The target was a ricin B lectin domain-containing protein from Streptomyces.

Target sequence: MPLSRKIAPIAALALATLVPAGIANAAPAPAPELQVPIGQAVHIDHVLTDTHIMSSHWRGDAASNVQLFEDYDSTHGAGEKWIFRATGLRDQVRIENSGGQYCLQPGDPANAVVGTQIVQRTCSTGSKAQRWTLESNGTTAEFTIRPYEDDSLAITPATNDRYSTLRLGQTDGPGHINQLFRIRYSDL

Starting minibinder: MTPDEVLKELLKAKDPVEFFNRFFKYIKNASPEEIIELVRKHPDILPEKLFEAMENLTPEEREVAAPMQLLAHLGPDASDEKLRKAIKKVRGM

Predicted structure:
Amino acid sequence: MPLSRKIAPIAALALATLVPAGIANAAPAPAPELQVPIGQAVHIDHVLTDTHIMSSHWRGDAASNVQLFEDYDSTHGAGEKWIFRATGLRDQVRIENSGGQYCLQPGDPANAVVGTQIVQRTCSTGSKAQRWTLESNGTTAEFTIRPYEDDSLAITPATNDRYSTLRLGQTDGPGHINQLFRIRYSDL
Amino acid sequence: MTPDEVLKELLKAKDPVEFFNRFFKYIKNASPEEIIELVRKHPDILPEKLFEAMENLTPEEREVAAPMQLLAHLGPDASDEKLRKAIKKVRGM
Repeated sequence: MPLSRKIAPIAALALATLVPAGIANAAPAPAPELQVPIGQAVHIDHVLTDTHIMSSHWRGDAASNVQLFEDYDSTHGAGEKWIFRATGLRDQVRIENSGGQYCLQPGDPANAVVGTQIVQRTCSTGSKAQRWTLESNGTTAEFTIRPYEDDSLAITPATNDRYSTLRLGQTDGPGHINQLFRIRYSDL
Repeated sequence: MTPDEVLKELLKAKDPVEFFNRFFKYIKNASPEEIIELVRKHPDILPEKLFEAMENLTPEEREVAAPMQLLAHLGPDASDEKLRKAIKKVRGM
């Protein structure tokens, strides 16, 4: 049968439908799915201020605090970039400085509450405090960064300026605008 | 003054905001060569001390402090050209 014309009256262009059926009747659009590069060094940009997460240590290879900071096309490369590492659970990652072996965590992992500062410490696969869930805000690009152990919290600037320190803040389903980050690929 | 003597004087600050003010004054008055020696010799402690100040500065003050923090973040491997450019940014505040 060249074309089941009868079913095609609805879409009977001479082009092949097949519509496939399925075409217009495609499965419901999938929920926006955040694409998280694993093992690739990227910037983690803060949407509101257009600055990025940076180690306060110039190479990123030591225990340090972290903050928002501007791009300075220079030797900050390692301290400015982060690598998402798989943990073996879907949507859960460690966030490792590209300078090596230092991962984002709350500064006091035993007391990770609103106001707890975000730092980097030696990566440990056994540390639950270094496990994060990236929760999309309904887009394919913007997300909150939430402690695996408490998804009511998210990484939040202490102030809404370009150089703010980072802390845990209260969040909700889509997150607050100052808790949104996006990945910037480094093809510099 | 040597980089160690400069650092010792900066660390006499009684709090992080005083450290910021002392370091800014130093950058405004010292030669570029002296500043470069300081930041290359102390690449770990200067960024840490400036970070401590940032939480206690106003947003306007942070815009002034960020070039200082950048200067301290460049590290010992940064070229003289990059370090001099950063010094100019601090002094242009």

Every structure and binding outcome here is a prediction from a modeled interface, not a measurement.

## Mutant 1: G75I

Binder Gly75, in a loop, only grazed target Trp58. Taken on its own, G75I appeared to strongly disfavor predicted binding. No reliable pose emerged, perhaps because the loop needed glycine's flexibility or small size.

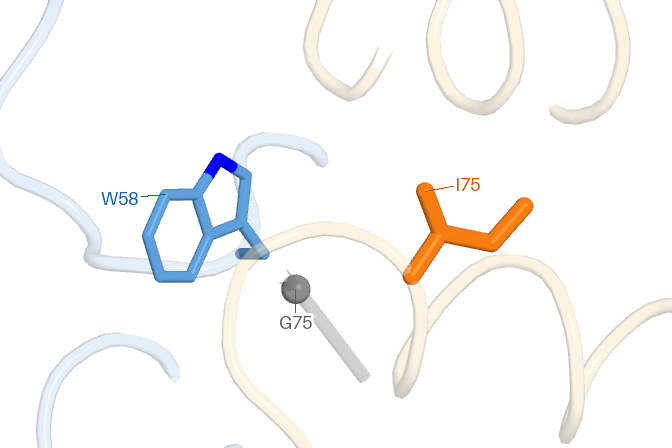
G75I laid onto the earlier pose near target Trp58, with the old side chain gray, the new one orange and target residues blue. Each close-up shows one of several predicted models, with close polar atoms joined by dashes; the text goes by what most predictions agree on, which may be fewer bonds.

## Mutant 2: P47M

Binder Pro47, in helix 4, made marginal contact with target Ser56. Scoring P47M suggested better binding, and it became the running best. Met47 packed against Ser56, and binder Glu55 gained contact with target Ala158, although binder Asp44 lost a hydrogen bond to target His57. The longer side chain probably filled space that proline could not reach.

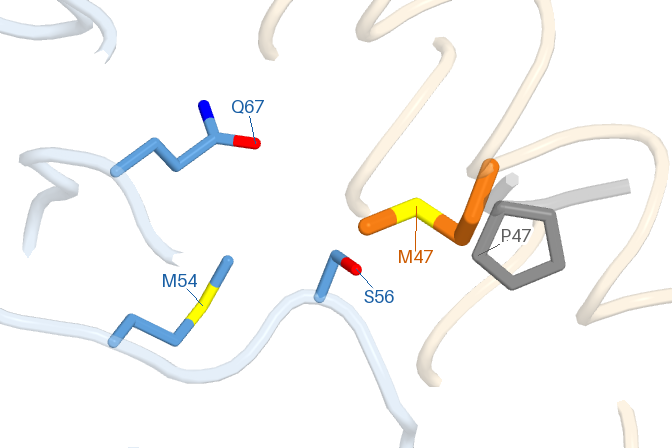
P47M with target Met54, Ser56 and Gln67.

## Mutant 3: F51W, E55L, K89S

In helix 4, binder Phe51 packed against target Asn65, Gln67, Gln117 and Thr165, while binder Glu55 touched Ala158 and hydrogen-bonded to Thr165. Binder Lys89, in helix 6, brushed target Glu70. Modeling suggested that, with these edits, the binder lost much of its affinity. It had no dependable pose. Crowding by tryptophan or the missing hydrogen bond could have contributed, but neither was isolated.

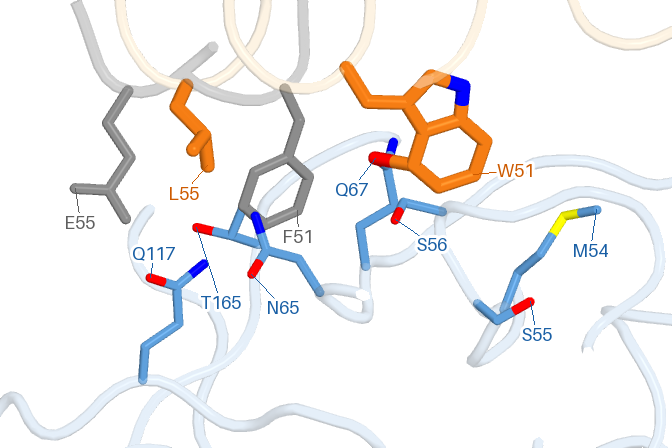
F51W and E55L with target residues including Asn65, Gln67, Gln117 and Thr165.

## Mutant 4: L70K

Binder Leu70, in helix 5, lay against target Phe69 and Tyr72. By itself, L70K appeared to strongly disfavor predicted binding. Lys70 formed a salt bridge with target Glu70 but left both rings. In this setting, the charge pair apparently did not repay the lost hydrophobic packing.

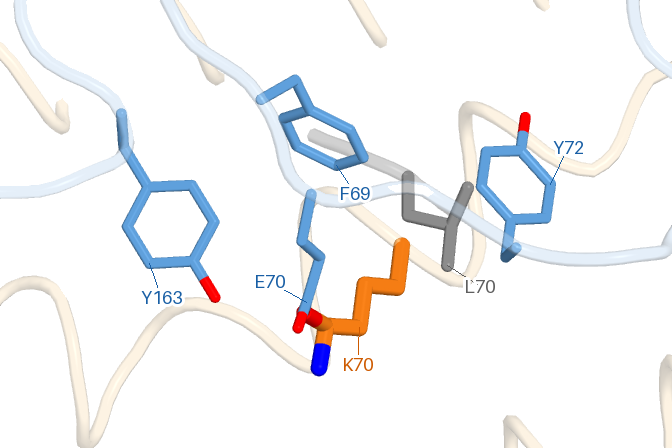
L70K with target Phe69, Glu70, Tyr72 and Tyr163.

## Mutant 5: R62F, L70M, P76K

Binder Arg62, in helix 5, touched target Thr159 and formed a salt bridge with Asp161. Binder Leu70 packed on target Phe69 and Tyr72, and binder Pro76, in a loop, on Trp58. Scoring the three edits suggested far poorer binding. The mutant could not be placed with confidence. Phenylalanine could not keep the salt bridge, but any of the edits may have contributed.

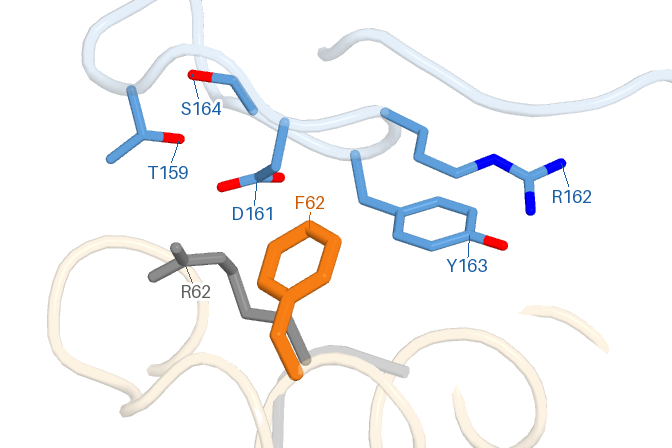
R62F laid onto the earlier pose, with target Thr159, Asp161, Arg162 and Tyr163.

## Mutant 6: R62K

This edit kept the positive charge that paired binder Arg62 with target Asp161. Modeling suggested that, upon R62K, the binder lost affinity. Lys62 retained the salt bridge and hydrogen-bonded to target Thr159, while binder Lys82 lost its salt bridge to target Asp73. That distant loss may have mattered, or arginine's broader charged group may have fitted better.

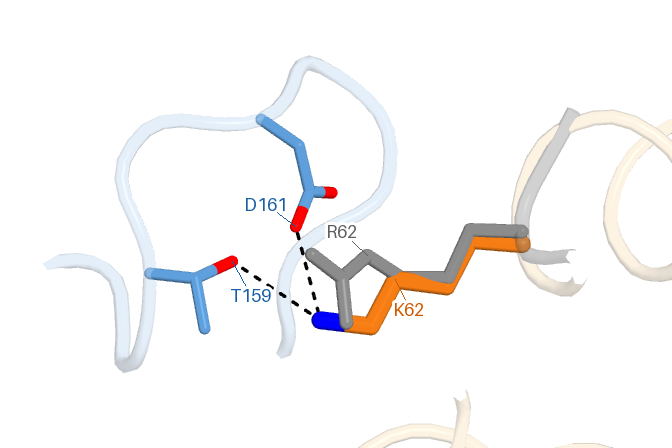
R62K with target Thr159 and Asp161.

## Mutant 7: R62Y

An aromatic side chain replaced binder Arg62, the partner of target Thr159 and Asp161. Taken on its own, R62Y appeared to disfavor predicted binding. The pose shifted, with Tyr62 hydrogen-bonding to target Asn65 and packing on Gln67 and Thr165. Binder Phe51 lost its contacts with Asn65 and Gln67. The new contacts probably did not make up for these and the salt bridge.

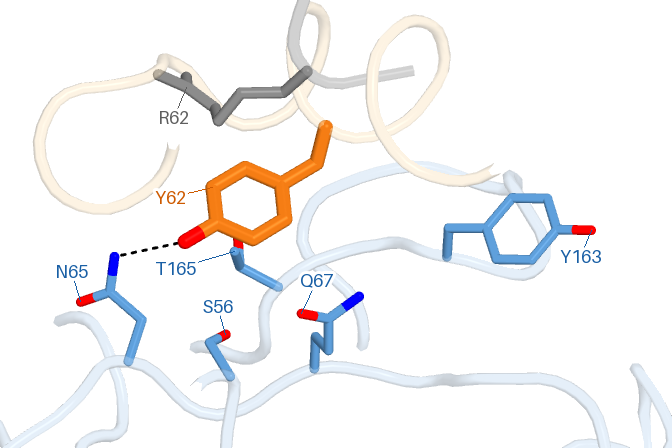
R62Y with target Asn65, Gln67 and Thr165, the old binder laid onto the new pose.

## Mutant 8: E55P

Binder Glu55 packed on target Ala158 and Thr165 and hydrogen-bonded to the latter. Scoring E55P suggested poorer binding. Pro55 kept only the packing on Thr165. The lost hydrogen bond was a plausible cause, and proline may also have strained helix 4.

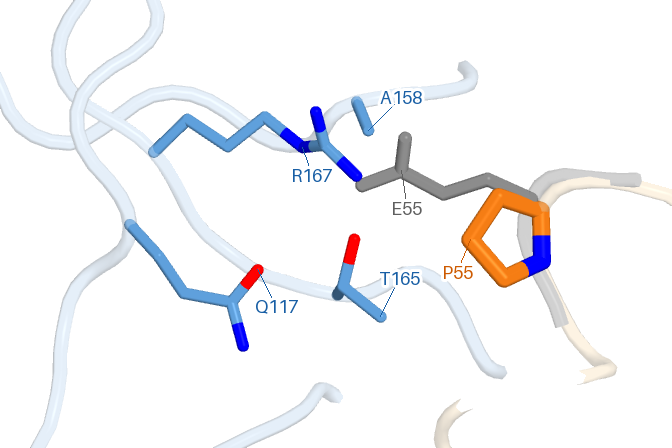
E55P with target Gln117, Ala158, Thr165 and Arg167.

## Mutant 9: A66D, Q69L, L70K

All three edits fell in helix 5. Binder Ala66 packed on target Phe69 and Tyr163, binder Gln69 hydrogen-bonded to target Gln67, and binder Leu70 touched target Phe69 and Tyr72. Modeling suggested that, with these edits, the binder gained affinity, and the mutant became the running best.

In a shifted pose, binder Asp66 formed a salt bridge with target Arg162 and a hydrogen bond with Tyr163, although it sat near the like-charged target Glu70. Binder Leu69 packed on Tyr163, while binder Lys70 paired with Glu70 and touched Tyr72. L70K had fared badly alone, so its value apparently depended on its neighbors. Its positive charge may have eased the repulsion between Asp66 and Glu70.

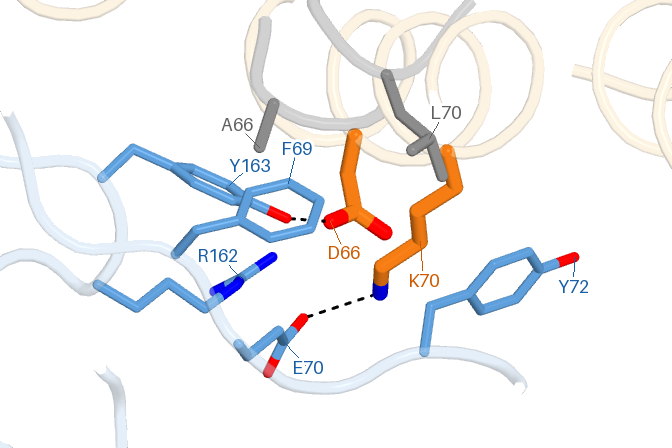
A66D and L70K with target Phe69, Glu70, Tyr72, Arg162 and Tyr163.

## Mutant 10: K82F

Binder Lys82, in helix 6, formed a salt bridge with target Asp73. On its own, K82F appeared to strongly disfavor predicted binding. Phe82 found no stable partner, and binder Leu74 also lost contact with Asp73. The charge pair probably anchored this edge of the interface.

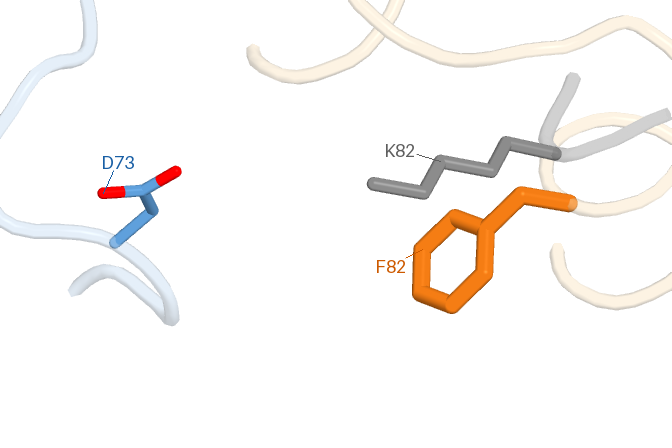
K82F with target Asp73.

## Mutant 11: M54Y

Binder Met54, in helix 4, packed against target Tyr163. Scoring M54Y suggested better binding, making this the running best. Tyr54 kept that contact and also packed on and hydrogen-bonded to target Asp161. A ring tipped with a hydroxyl likely suited the adjoining aromatic and acidic residues.

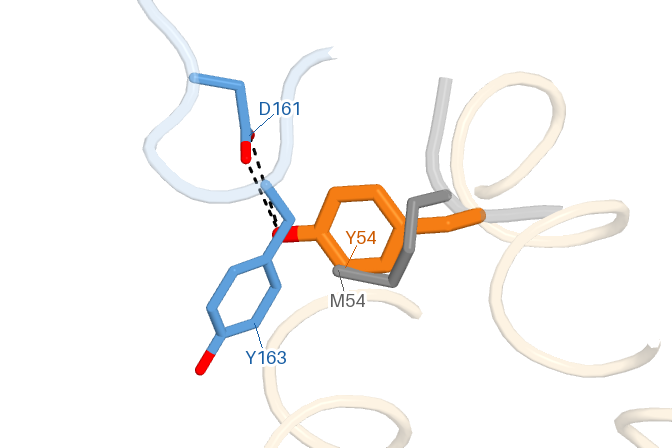
M54Y with target Asp161 and Tyr163.

## Mutant 12: M47L, H73F, K82Y

Binder Met47 now packed on target Met54, Trp58 and Phe69. Binder His73, in helix 5, touched target Met54, Phe69 and His76 and hydrogen-bonded to Glu80 and, through a backbone contact, Trp58. Binder Lys82 paired with target Asp73. Modeling suggested that these edits cost the binder much of its affinity. No credible pose was found. Removing Lys82's charge echoed K82F, and phenylalanine could not hydrogen-bond to Glu80, but the effects were not separable.

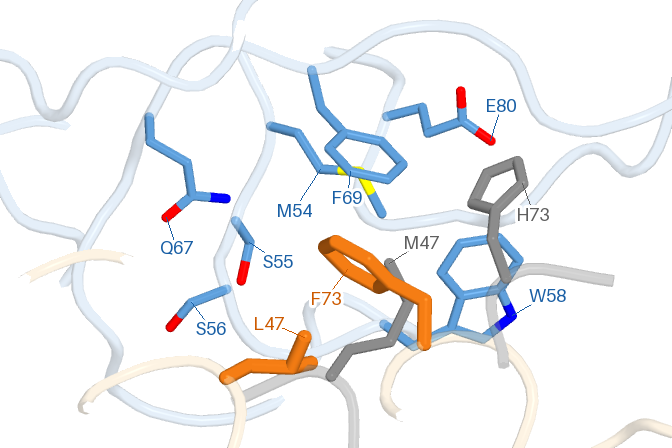
H73F and M47L with target Met54, Trp58, Phe69 and Glu80.

## Mutant 13: Y54H, E55S, D77Y

Binder Tyr54 contacted target Asp161 and Tyr163, and binder Glu55 hydrogen-bonded to Thr165. Binder Asp77, in a loop, skimmed target Trp58, Thr75 and His76. Taken together, the edits appeared to strongly disfavor predicted binding. The pose was unresolved. The shorter side chains at 54 and 55 may have fallen short of their partners, or Tyr77 may have crowded the loop.

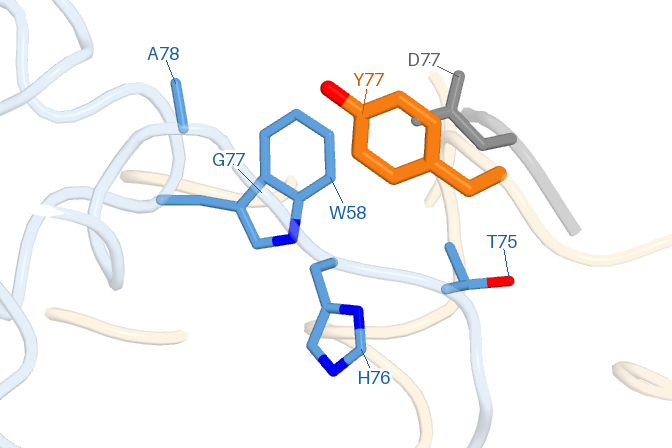
D77Y laid onto the earlier pose, with target Trp58, Thr75 and His76.

## Mutant 14: K70A

Binder Lys70 paired with target Glu70 and packed on Tyr72, near the like-charged Arg162. Scoring K70A suggested poorer binding. Ala70 kept only the Tyr72 contact, and binder Tyr54 lost its hold on target Asp161. In this arrangement lysine seemed useful, probably through its salt bridge.

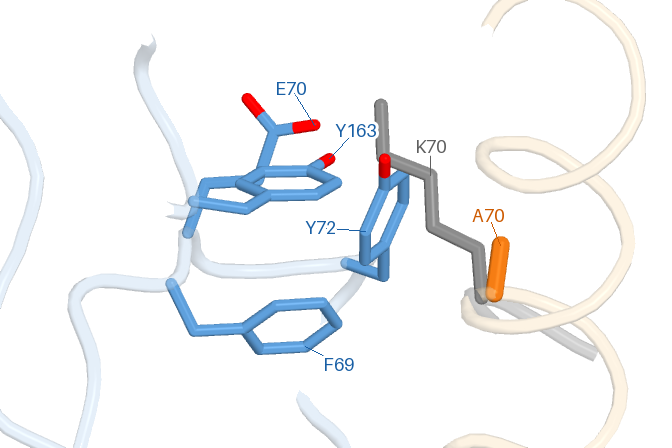
K70A with target Phe69, Glu70, Tyr72 and Tyr163.

## Mutant 15: P43E, E48Y, D77I

In helix 4, binder Pro43 rested on target Trp58, while binder Glu48 packed on Ser56 and His57 and shared a backbone hydrogen bond with Ser56. Binder Asp77 lightly touched target Trp58, Thr75 and His76. Modeling suggested that, with these edits, the binder's affinity fell sharply. No trustworthy pose remained to reveal why, although all three edits bordered the target's Trp58 loop.

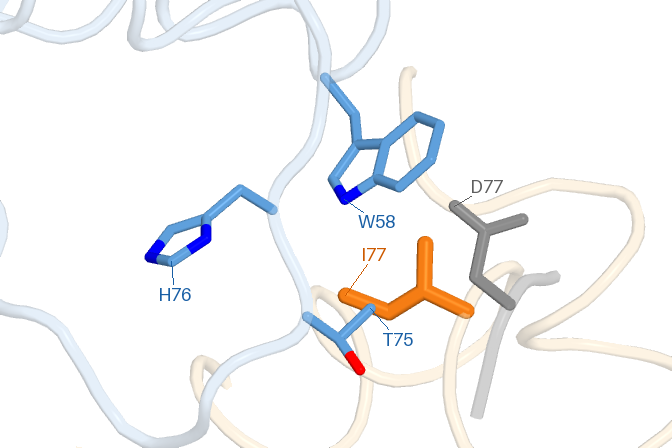
D77I laid onto the earlier pose, with target Trp58, Thr75 and His76.

## Mutant 16: M47H

Binder Met47 sat against target Met54, Trp58 and Phe69. Taken on its own, M47H appeared to be about neutral for predicted binding, and it was not carried forward. His47 packed on the same three residues, suggesting that filling the space mattered more than having methionine specifically.

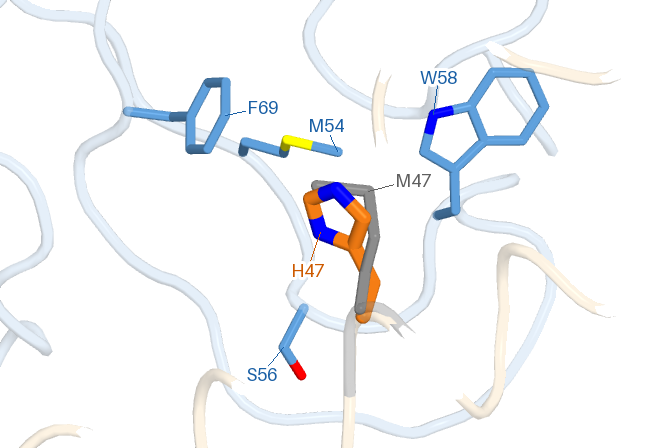
M47H with target Met54, Ser56, Trp58 and Phe69.

## The resulting design

The overall best was mutant 11, carrying P47M, M54Y, A66D, Q69L and L70K. It was predicted to bind far better than the starting design, with a confidently modeled interface.

Final sequence: MTPDEVLKELLKAKDPVEFFNRFFKYIKNASPEEIIELVRKHPDILMEKLFEAYENLTPEEREVADPMLKLAHLGPDASDEKLRKAIKKVRGM

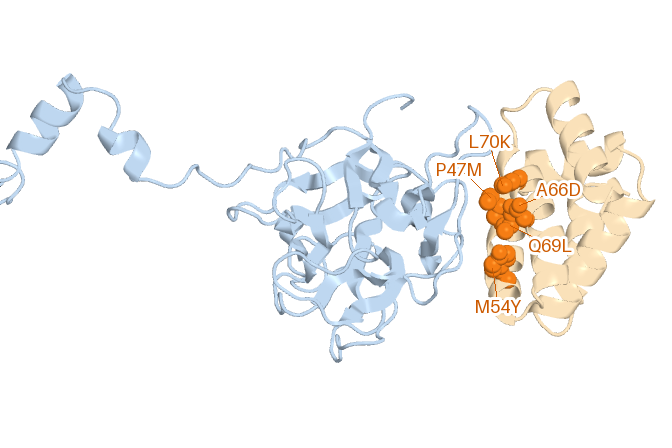
The final complex, with the target pale blue, the binder pale orange and the side chains that differ from the start as orange spheres.

## What the target wanted

The predictions favored packing on the target's aromatic residues, mainly from binder helices 4 and 5. Methionine or histidine at binder position 47 covered target Met54, Trp58 and Phe69, and tyrosine at 54 bridged Asp161 and Tyr163. Binder Pro43, Phe51, Leu69, His73 and Pro76 added packing, although none was tested alone.

The predictions also favored matched polar partners: binder Arg62 for target Asp161, binder Lys82 for target Asp73, and binder Glu55 for target Thr165. Binder Asp66 and Lys70, introduced together with Leu69, complemented target Arg162 and Glu70.

The edits to avoid, by these predictions, were isoleucine at binder position 75, proline at 55, lysine or tyrosine at 62, and phenylalanine at 82. Position 70 depended on context: lysine was disfavored as a lone edit but preferred to alanine once Asp66 and Leu69 were present.